Mutating a nanobody against a metal-dependent transcriptional regulator

The target is a metal-dependent transcriptional regulator from Candidatus Naiadarchaeales, possibly a single domain of it: MRKSEIESREMYLKAIYNIQRYEHRNARPVDVSKYLEVSKASVSEMVKKMRKQKLLVYKQGTAIRLTKQGLIGARKVTHHYKVLEDFFKRVLKLSEERAAKEACDLEHFFADDTITRLKRLTDTYSK

The starting nanobody, numbered sequentially along its chain, is: QVQLQESGGGLVQPGGSLRLSCAASGTDSILIRLGWYRQAPGKERELVASIIFDGYRKYAESVEGRFTISRDNVKNTLYLQMNSLKPEDTAMYYCRDILKDSWGQGTQVTVSS

Here is the predicted structure of the unmutated complex.
Amino acid sequence: MRKSEIESREMYLKAIYNIQRYEHRNARPVDVSKYLEVSKASVSEMVKKMRKQKLLVYKQGTAIRLTKQGLIGARKVTHHYKVLEDFFKRVLKLSEERAAKEACDLEHFFADDTITRLKRLTDTYSK
Amino acid sequence: QVQLQESGGGLVQPGGSLRLSCAASGTDSILIRLGWYRQAPGKERELVASIIFDGYRKYAESVEGRFTISRDNVKNTLYLQMNSLKPEDTAMYYCRDILKDSWGQGTQVTVSS
Repeated sequence: MRKSEIESREMYLKAIYNIQRYEHRNARPVDVSKYLEVSKASVSEMVKKMRKQKLLVYKQGTAIRLTKQGLIGARKVTHHYKVLEDFFKRVLKLSEERAAKEACDLEHFFADDTITRLKRLTDTYSK
Repeated sequence: QVQLQESGGGLVQPGGSLRLSCAASGTDSILIRLGWYRQAPGKERELVASIIFDGYRKYAESVEGRFTISRDNVKNTLYLQMNSLKPEDTAMYYCRDILKDSWGQGTQVTVSS
């Protein structure tokens, strides 16, 4: 699987997860399109792929639901983002905007063990 | 229903700075997809900057490097820091909750020598 496909899939997982978590309802394809600023056609294509990969359940005219596997994936990339953002802000002293941008760009590309080590380093770091 | 109220607009000289604020009320939830739009007289409303809750910020090409969007989740407030202002930045600026398609009333920014 190409790195660009992994990145795109994880962005969709986060979008669906965040909409559910903070709007307190399941995401519809139109919500994902608005959230990610991508075409409805792109959303339809990715939702179809993710359904085939058993990451979500979707029937046309209904809301999207993440499967257990989809939720695990969404929580993992969300955790990677938070650890990277904290490291960039607290250890590297990057601005809030730069920390968020670079964490978002990089969240897809670290092994879980690396993230665990970064979190441990950041948590023990003294300002 | 969520209500959005902009503030911080005004008259400023070219090269000056302003900070716009957008206070959200009528909800206890964090708003996760917010944006600033602007509309000059006789023109269509255009996106200036938008922000995803825990991620990416996007800017119109015309303001990139000069404007910074940010948010305070505790206060449920969206900000737009506008530096190096130009006469072409003159417009009514609107805050929007993109998912709910809710708009504020707007705040006027005028950049004049």

Every structure and binding outcome here is a prediction from modelled complexes, with nothing measured.

We begin in the nanobody's CDR1 with R33→K, and the modelled interface improves. The arginine rests against target Y35, hydrogen bonds to its backbone and forms a salt bridge with target E37. Lysine keeps both polar links and also reaches the backbone of target K34. Nearby, binder I30 and I32 gain backbone hydrogen bonds to target Y22 and E23, although binder S29 and Y59 lose hydrogen bonds. The slimmer cation may let CDR1 settle more closely. This variant becomes the current lead.

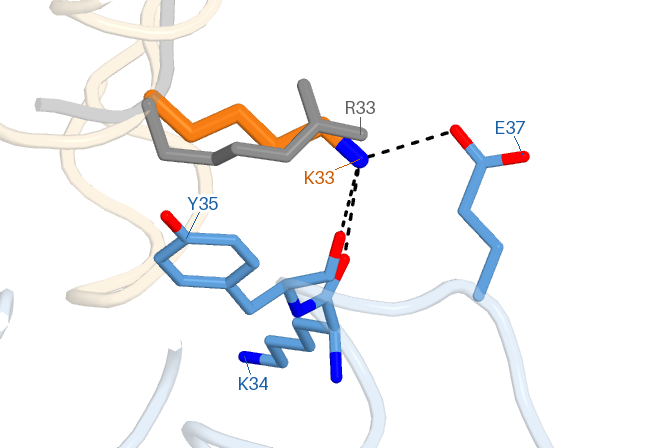
R33→K beside target K34, Y35 and E37, with the old side chain in gray, the new one in orange and target residues in blue. Here and below, any dashes link polar atoms that lie close in one sampled model; the discussion ignores those that don't recur across predictions.

Next door, I32→H is computed to be strongly unfavorable. The isoleucine nestles among target N18, I19, Y22, E23 and Y35, all on helices. With histidine, the model cannot place the nanobody reliably, so we have no new contacts to read. A rigid, polar ring is probably a poor fit for this partly hydrophobic hollow.

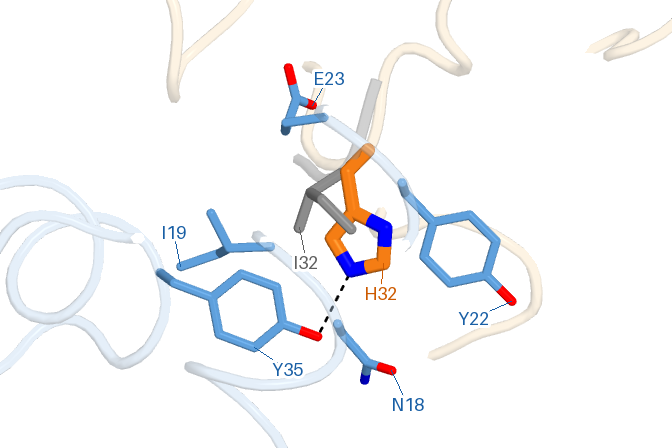
I32→H among target N18, I19, Y22, E23 and Y35.

In CDR3, D101→W is far inferior by the score. Both aspartate and tryptophan only graze target K34, so the large ring adds little. Elsewhere, binder I32 loses contact with target Y22, while binder Y59 regains contact with target E97. Removing a negative charge near a lysine could matter, but the contacts do not explain so large a drop.

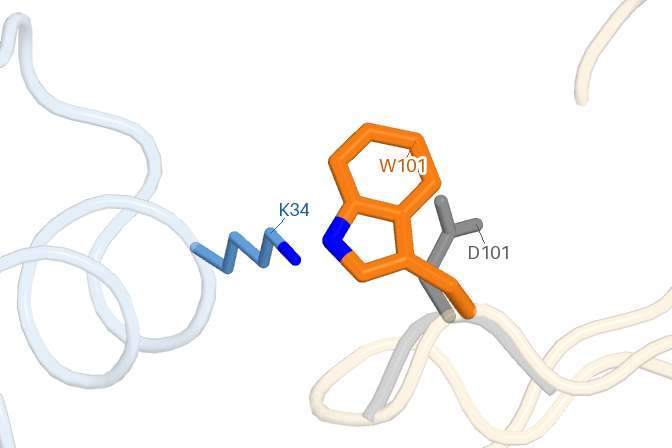
D101→W near target K34.

With G55→L in CDR2, the modelled interface deteriorates sharply. Glycine hardly meets target A100, whereas leucine lies against target Y81, A100 and C104. That sounds like a gain, yet binder D54 loses its backbone hydrogen bond to target Y81, and binder I30 loses its bond to target Y22. The loop may need glycine's flexibility, or the added bulk may nudge the whole nanobody aside.

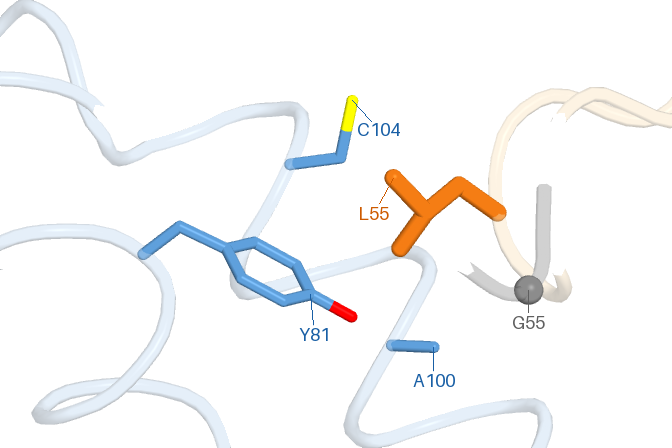
G55→L against target Y81, A100 and C104.

Returning to CDR1, K33→L is expected to reduce affinity greatly. Lysine offers its charged amine to target E37 and the backbone of target K34 and Y35. Leucine can supply neither the charge nor those side-chain hydrogen bonds, which plausibly explains why no dependable binding arrangement emerges.

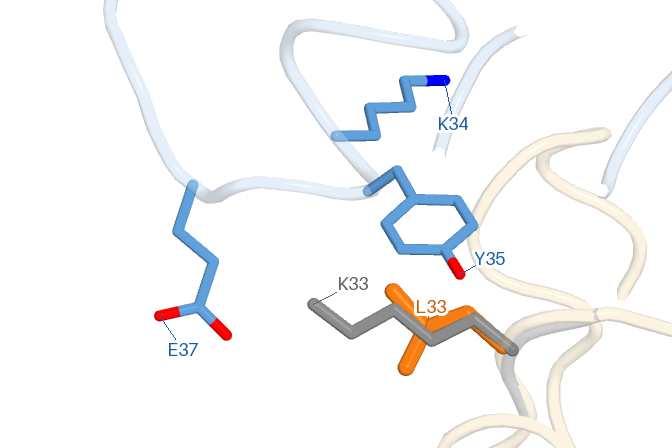
K33→L laid onto the earlier design's pose, with target K34, Y35 and E37.

The CDR3 mutation L99→D is computed to be highly unfavorable. In the current lead, leucine sits against target I19, K34 and Y35. The aspartate variant has no trustworthy placement. We can infer that it trades nonpolar contact for a charge that is costly to shield from water, with the acidic target residues E23 and D31 close by.

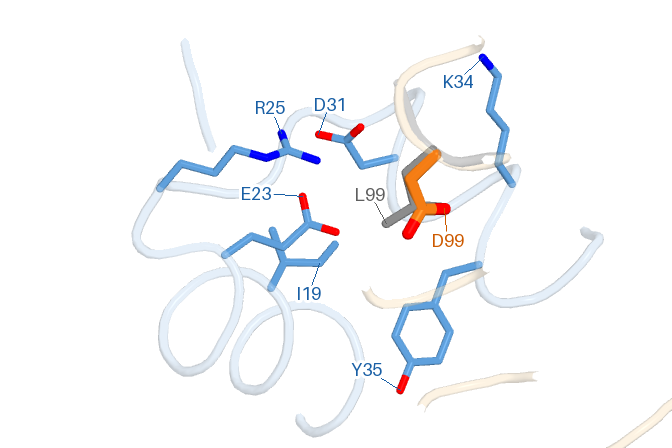
L99→D laid onto the earlier design's pose, with target I19, E23, R25, D31, K34 and Y35.

For L31→K in CDR1, the result is inferior by the score. Leucine only brushes target E23, and lysine does no more, forming no salt bridge despite the opposite charges. Binder L99 gains a backbone hydrogen bond to target K34, but binder S29 loses contact with target E23 and binder I30 loses its bond to target Y22. The cost seems to be indirect, through the seating of the loop.

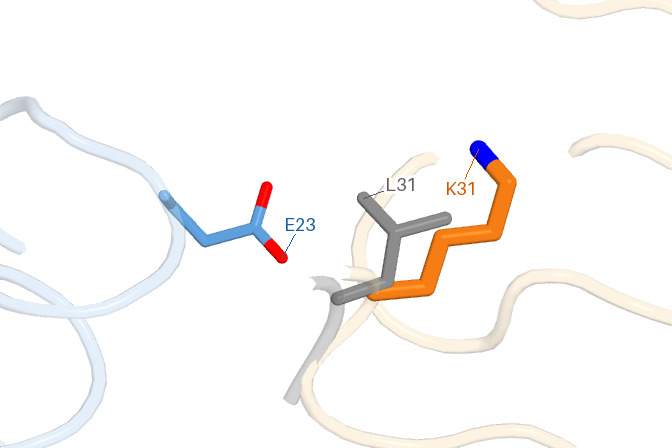
L31→K near target E23.

R57→H, in CDR2, leaves predicted affinity essentially unchanged. Arginine lies against target E97 without forming a salt bridge, and histidine keeps that contact. The positive charge therefore appears to contribute little, and the current lead stays as it is.

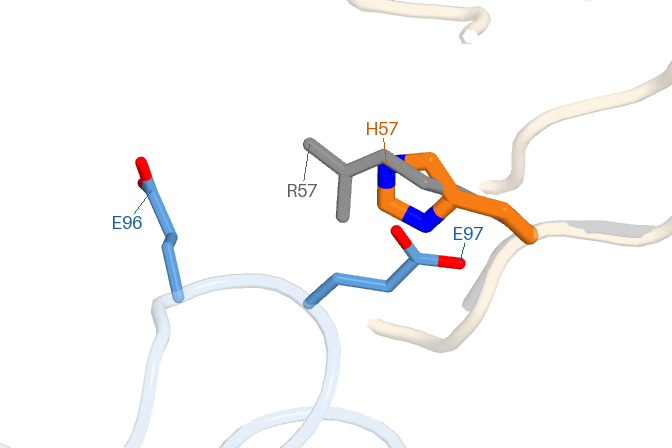
R57→H beside target E96 and E97.

When we make I32→L, the modelled interface deteriorates. Leucine still meets target N18, I19, Y22 and E23, but loses the contact with target Y35 and the backbone hydrogen bond to target E23. Binder I30 also loses its bond to target Y22, while binder Y59 recovers one to target E97. These two side chains are isomers, so shape is the likely issue: isoleucine branches at the beta carbon, right next to the backbone, and leucine branches farther out.

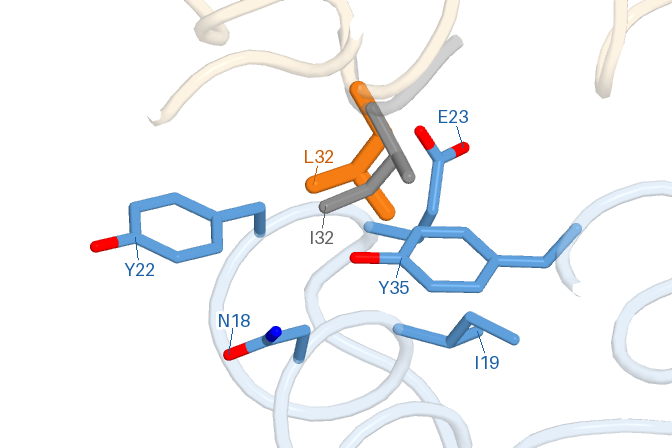
I32→L among target N18, I19, Y22, E23 and Y35.

At the same position, I32→Y is expected to reduce affinity drastically. Where isoleucine fits between target Y22 and Y35, tyrosine leaves the nanobody's position uncertain. One might hope for aromatic stacking, but taken with histidine, this result suggests there is no room for a ring.

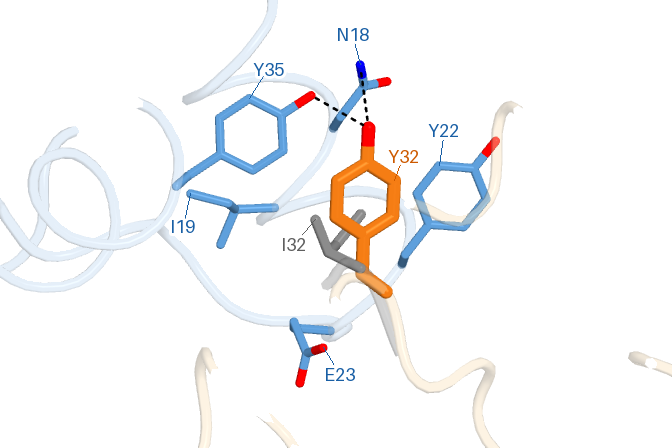
I32→Y among target N18, I19, Y22, E23 and Y35.

L31→P is computed to be about neutral. Proline, like leucine, makes only glancing contact with target E23, and the other contacts hold. Since lysine did cost something here, this position may matter more for the shape of CDR1 than for anything it touches. We keep leucine.

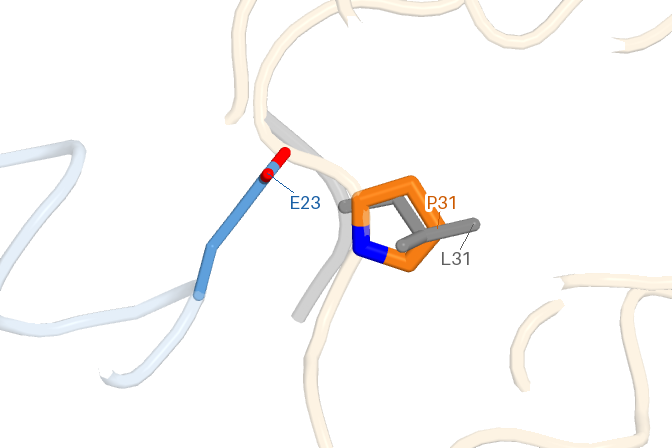
L31→P near target E23.

Now take I32→V, which is superior by the score. Valine keeps the backbone hydrogen bond to target E23 and the contacts with target E23 and Y35, while drawing back from target N18, I19 and Y22. It retains the beta branch and is one carbon smaller, so it may hold the same backbone shape with less crowding. That reading also fits leucine and the two rings. The current lead now carries K33 and V32.

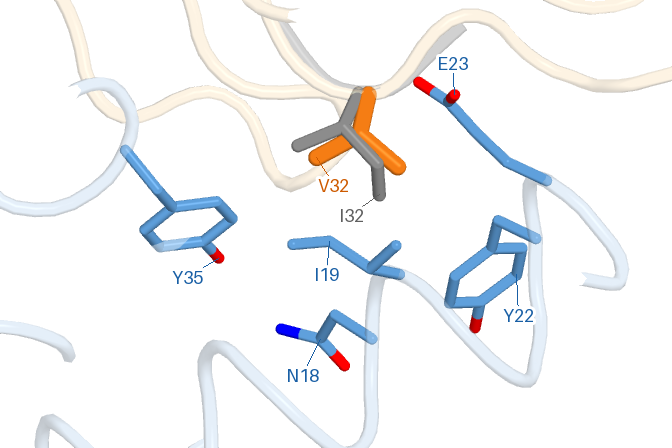
I32→V among target N18, I19, Y22, E23 and Y35.

In CDR2, K58→I is expected to reduce affinity. The lysine forms a salt bridge with target E37, which isoleucine scarcely reaches. Binder S50 picks up a hydrogen bond to that glutamate, but binder I30 and V32 lose their backbone bonds to target Y22 and E23. The neutral hydrogen bond is apparently no substitute for the charge pair, and the disturbance seems to spread to CDR1.

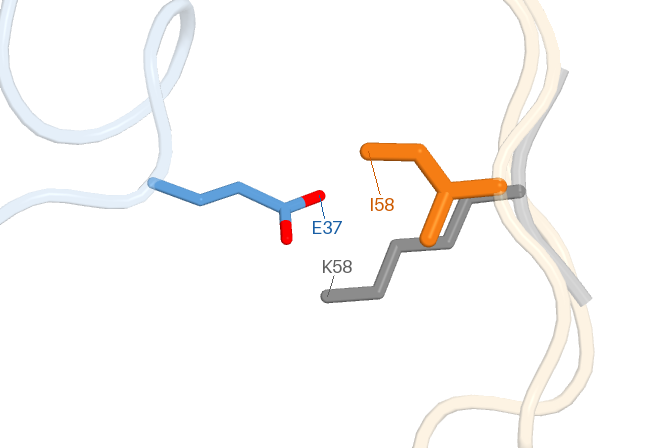
K58→I beside target E37.

The CDR3 mutation K100→R is level with the current lead by the score. Either side chain forms a salt bridge with target E23, and either sits near the like charge of target R25. With the same attraction and the same potential repulsion, the two cations look interchangeable, and lysine stays.

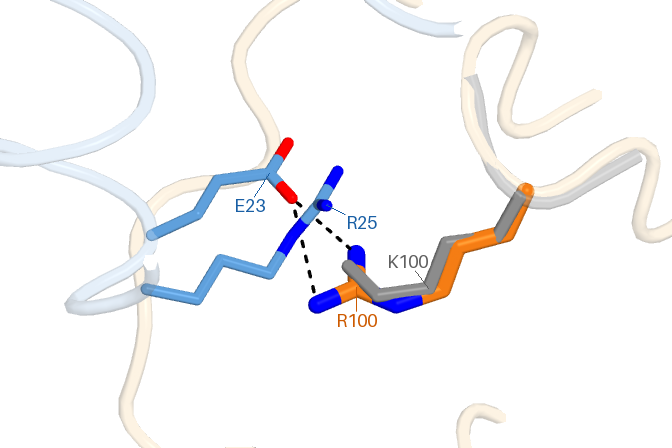
K100→R with target E23 and R25.

With K33→V, the modelled interface deteriorates severely, and the complex can no longer be predicted with confidence. Valine is short and nonpolar, unable to replace lysine's links to target E37 and the backbone of target K34 and Y35. Together with leucine, it suggests that this position needs a long, positively charged side chain.

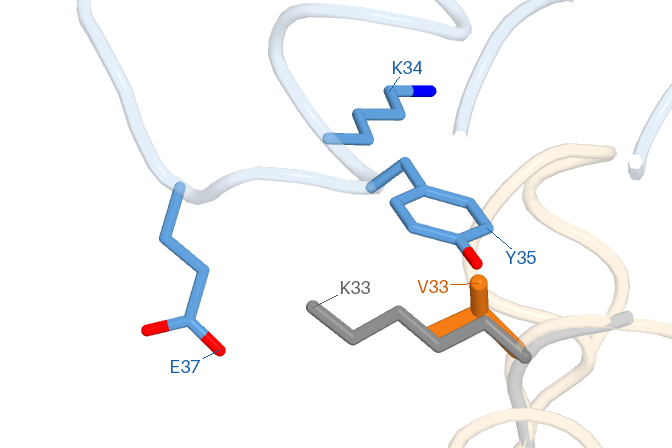
K33→V laid onto the earlier design's pose, with target K34, Y35 and E37.

S29→Y, in CDR1, is expected to make no real difference to affinity. Serine touches target E23, and tyrosine extends that contact to H24 on the adjoining target loop. There is evidently room for a ring, but the extra surface brings no clear benefit, so serine remains.

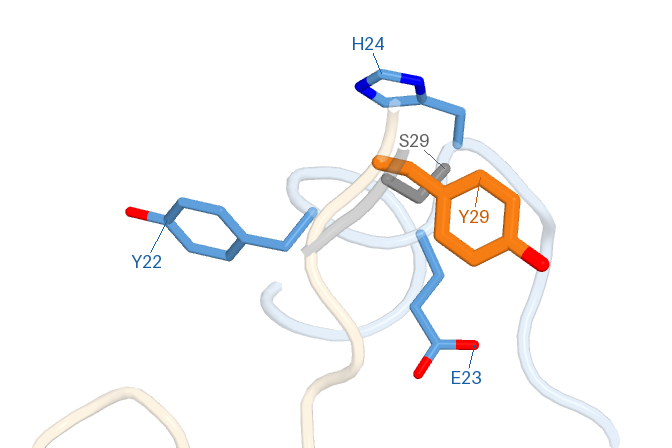
S29→Y near target Y22, E23 and H24.

One residue along, I30→P is far inferior by the score. Isoleucine leans on target Y22, and the two residues share a backbone-to-backbone hydrogen bond. Proline loses the bond and almost all of the contact, and binder V32 loses its backbone bond to target E23. Proline has no amide hydrogen to donate and restricts the backbone, and either property could undo this pairing.

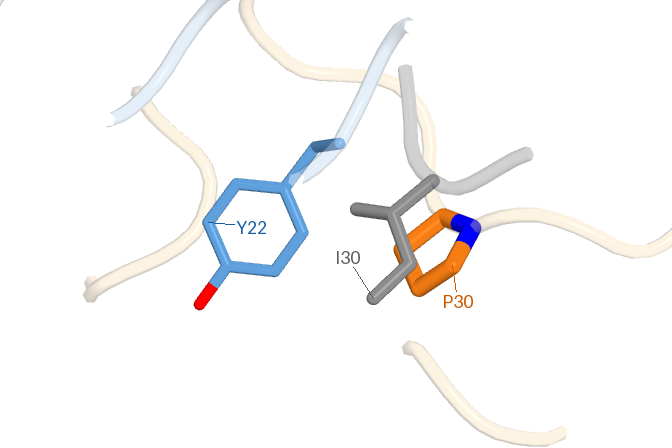
I30→P beside target Y22.

In CDR2, F53→V is computed to be favorable. Phenylalanine contacts target N18 and Y22, and the much smaller valine still reaches both. Meanwhile, binder V32 gains contact with target I19 and Y22. Removing the ring probably lets CDR1 sit closer to that helix, and we carry the mutation forward.

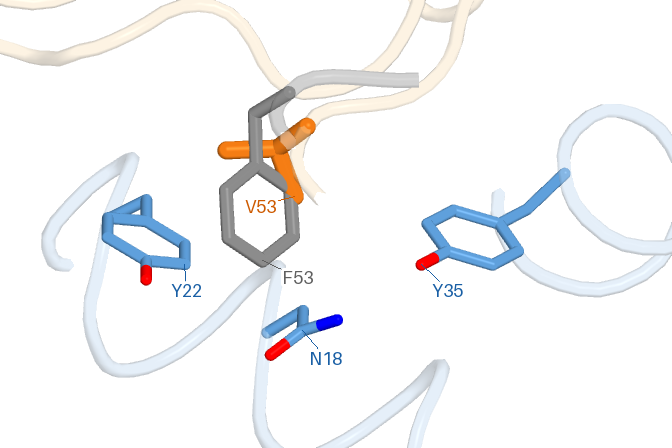
F53→V with target N18, Y22 and Y35.

The best design overall thus combines R33→K, I32→V and F53→V. It is far superior to the starting nanobody by the score, and its interface is predicted with confidence.

Its sequence is: QVQLQESGGGLVQPGGSLRLSCAASGTDSILVKLGWYRQAPGKERELVASIIVDGYRKYAESVEGRFTISRDNVKNTLYLQMNSLKPEDTAMYYCRDILKDSWGQGTQVTVSS

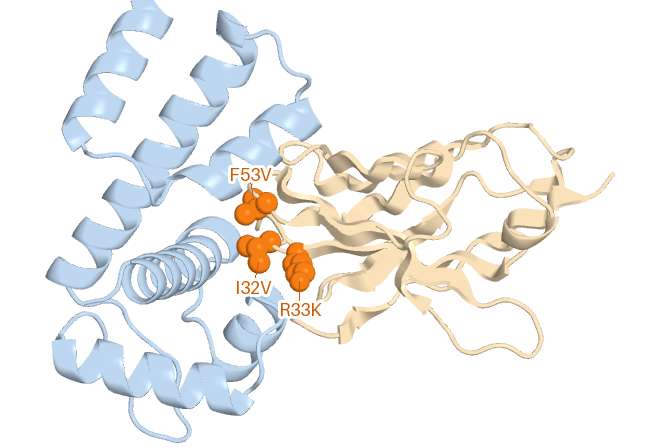
The final complex, with the target in pale blue, the nanobody in pale orange and the side chains that differ from the start as orange spheres.

So what does this target want? Around target N18, I19, Y22 and Y35, the predictions favor compact hydrophobic side chains: valine at binder positions 32 and 53, supported by I52 and L99. They also favor a CDR1 whose backbone, at positions 30 and 32, can hydrogen bond to target Y22 and E23. Several unfavorable variants lose one or both of those bonds, even when the mutation lies in another loop.

The acidic residues beside this patch are best met with positive charge. Binder K33 and K58 pair with target E37, and either lysine or arginine at binder position 100 pairs with target E23. In the final model, binder D54 also forms a salt bridge with target K14 and a backbone hydrogen bond to target Y81, while binder Y59 bonds to target E97, though neither binder position was varied.

Binder positions 29 and 57 tolerate the substitutions tried, and position 31 accepts proline but does less well with lysine. The predictions argue against rings or leucine at 32, nonpolar residues at 33 or 58, proline at 30, aspartate at 99, and bulky replacements for G55 or D101. Above all, they favor a snug fit over extra bulk, with the backbone hydrogen bonds and salt bridges left intact.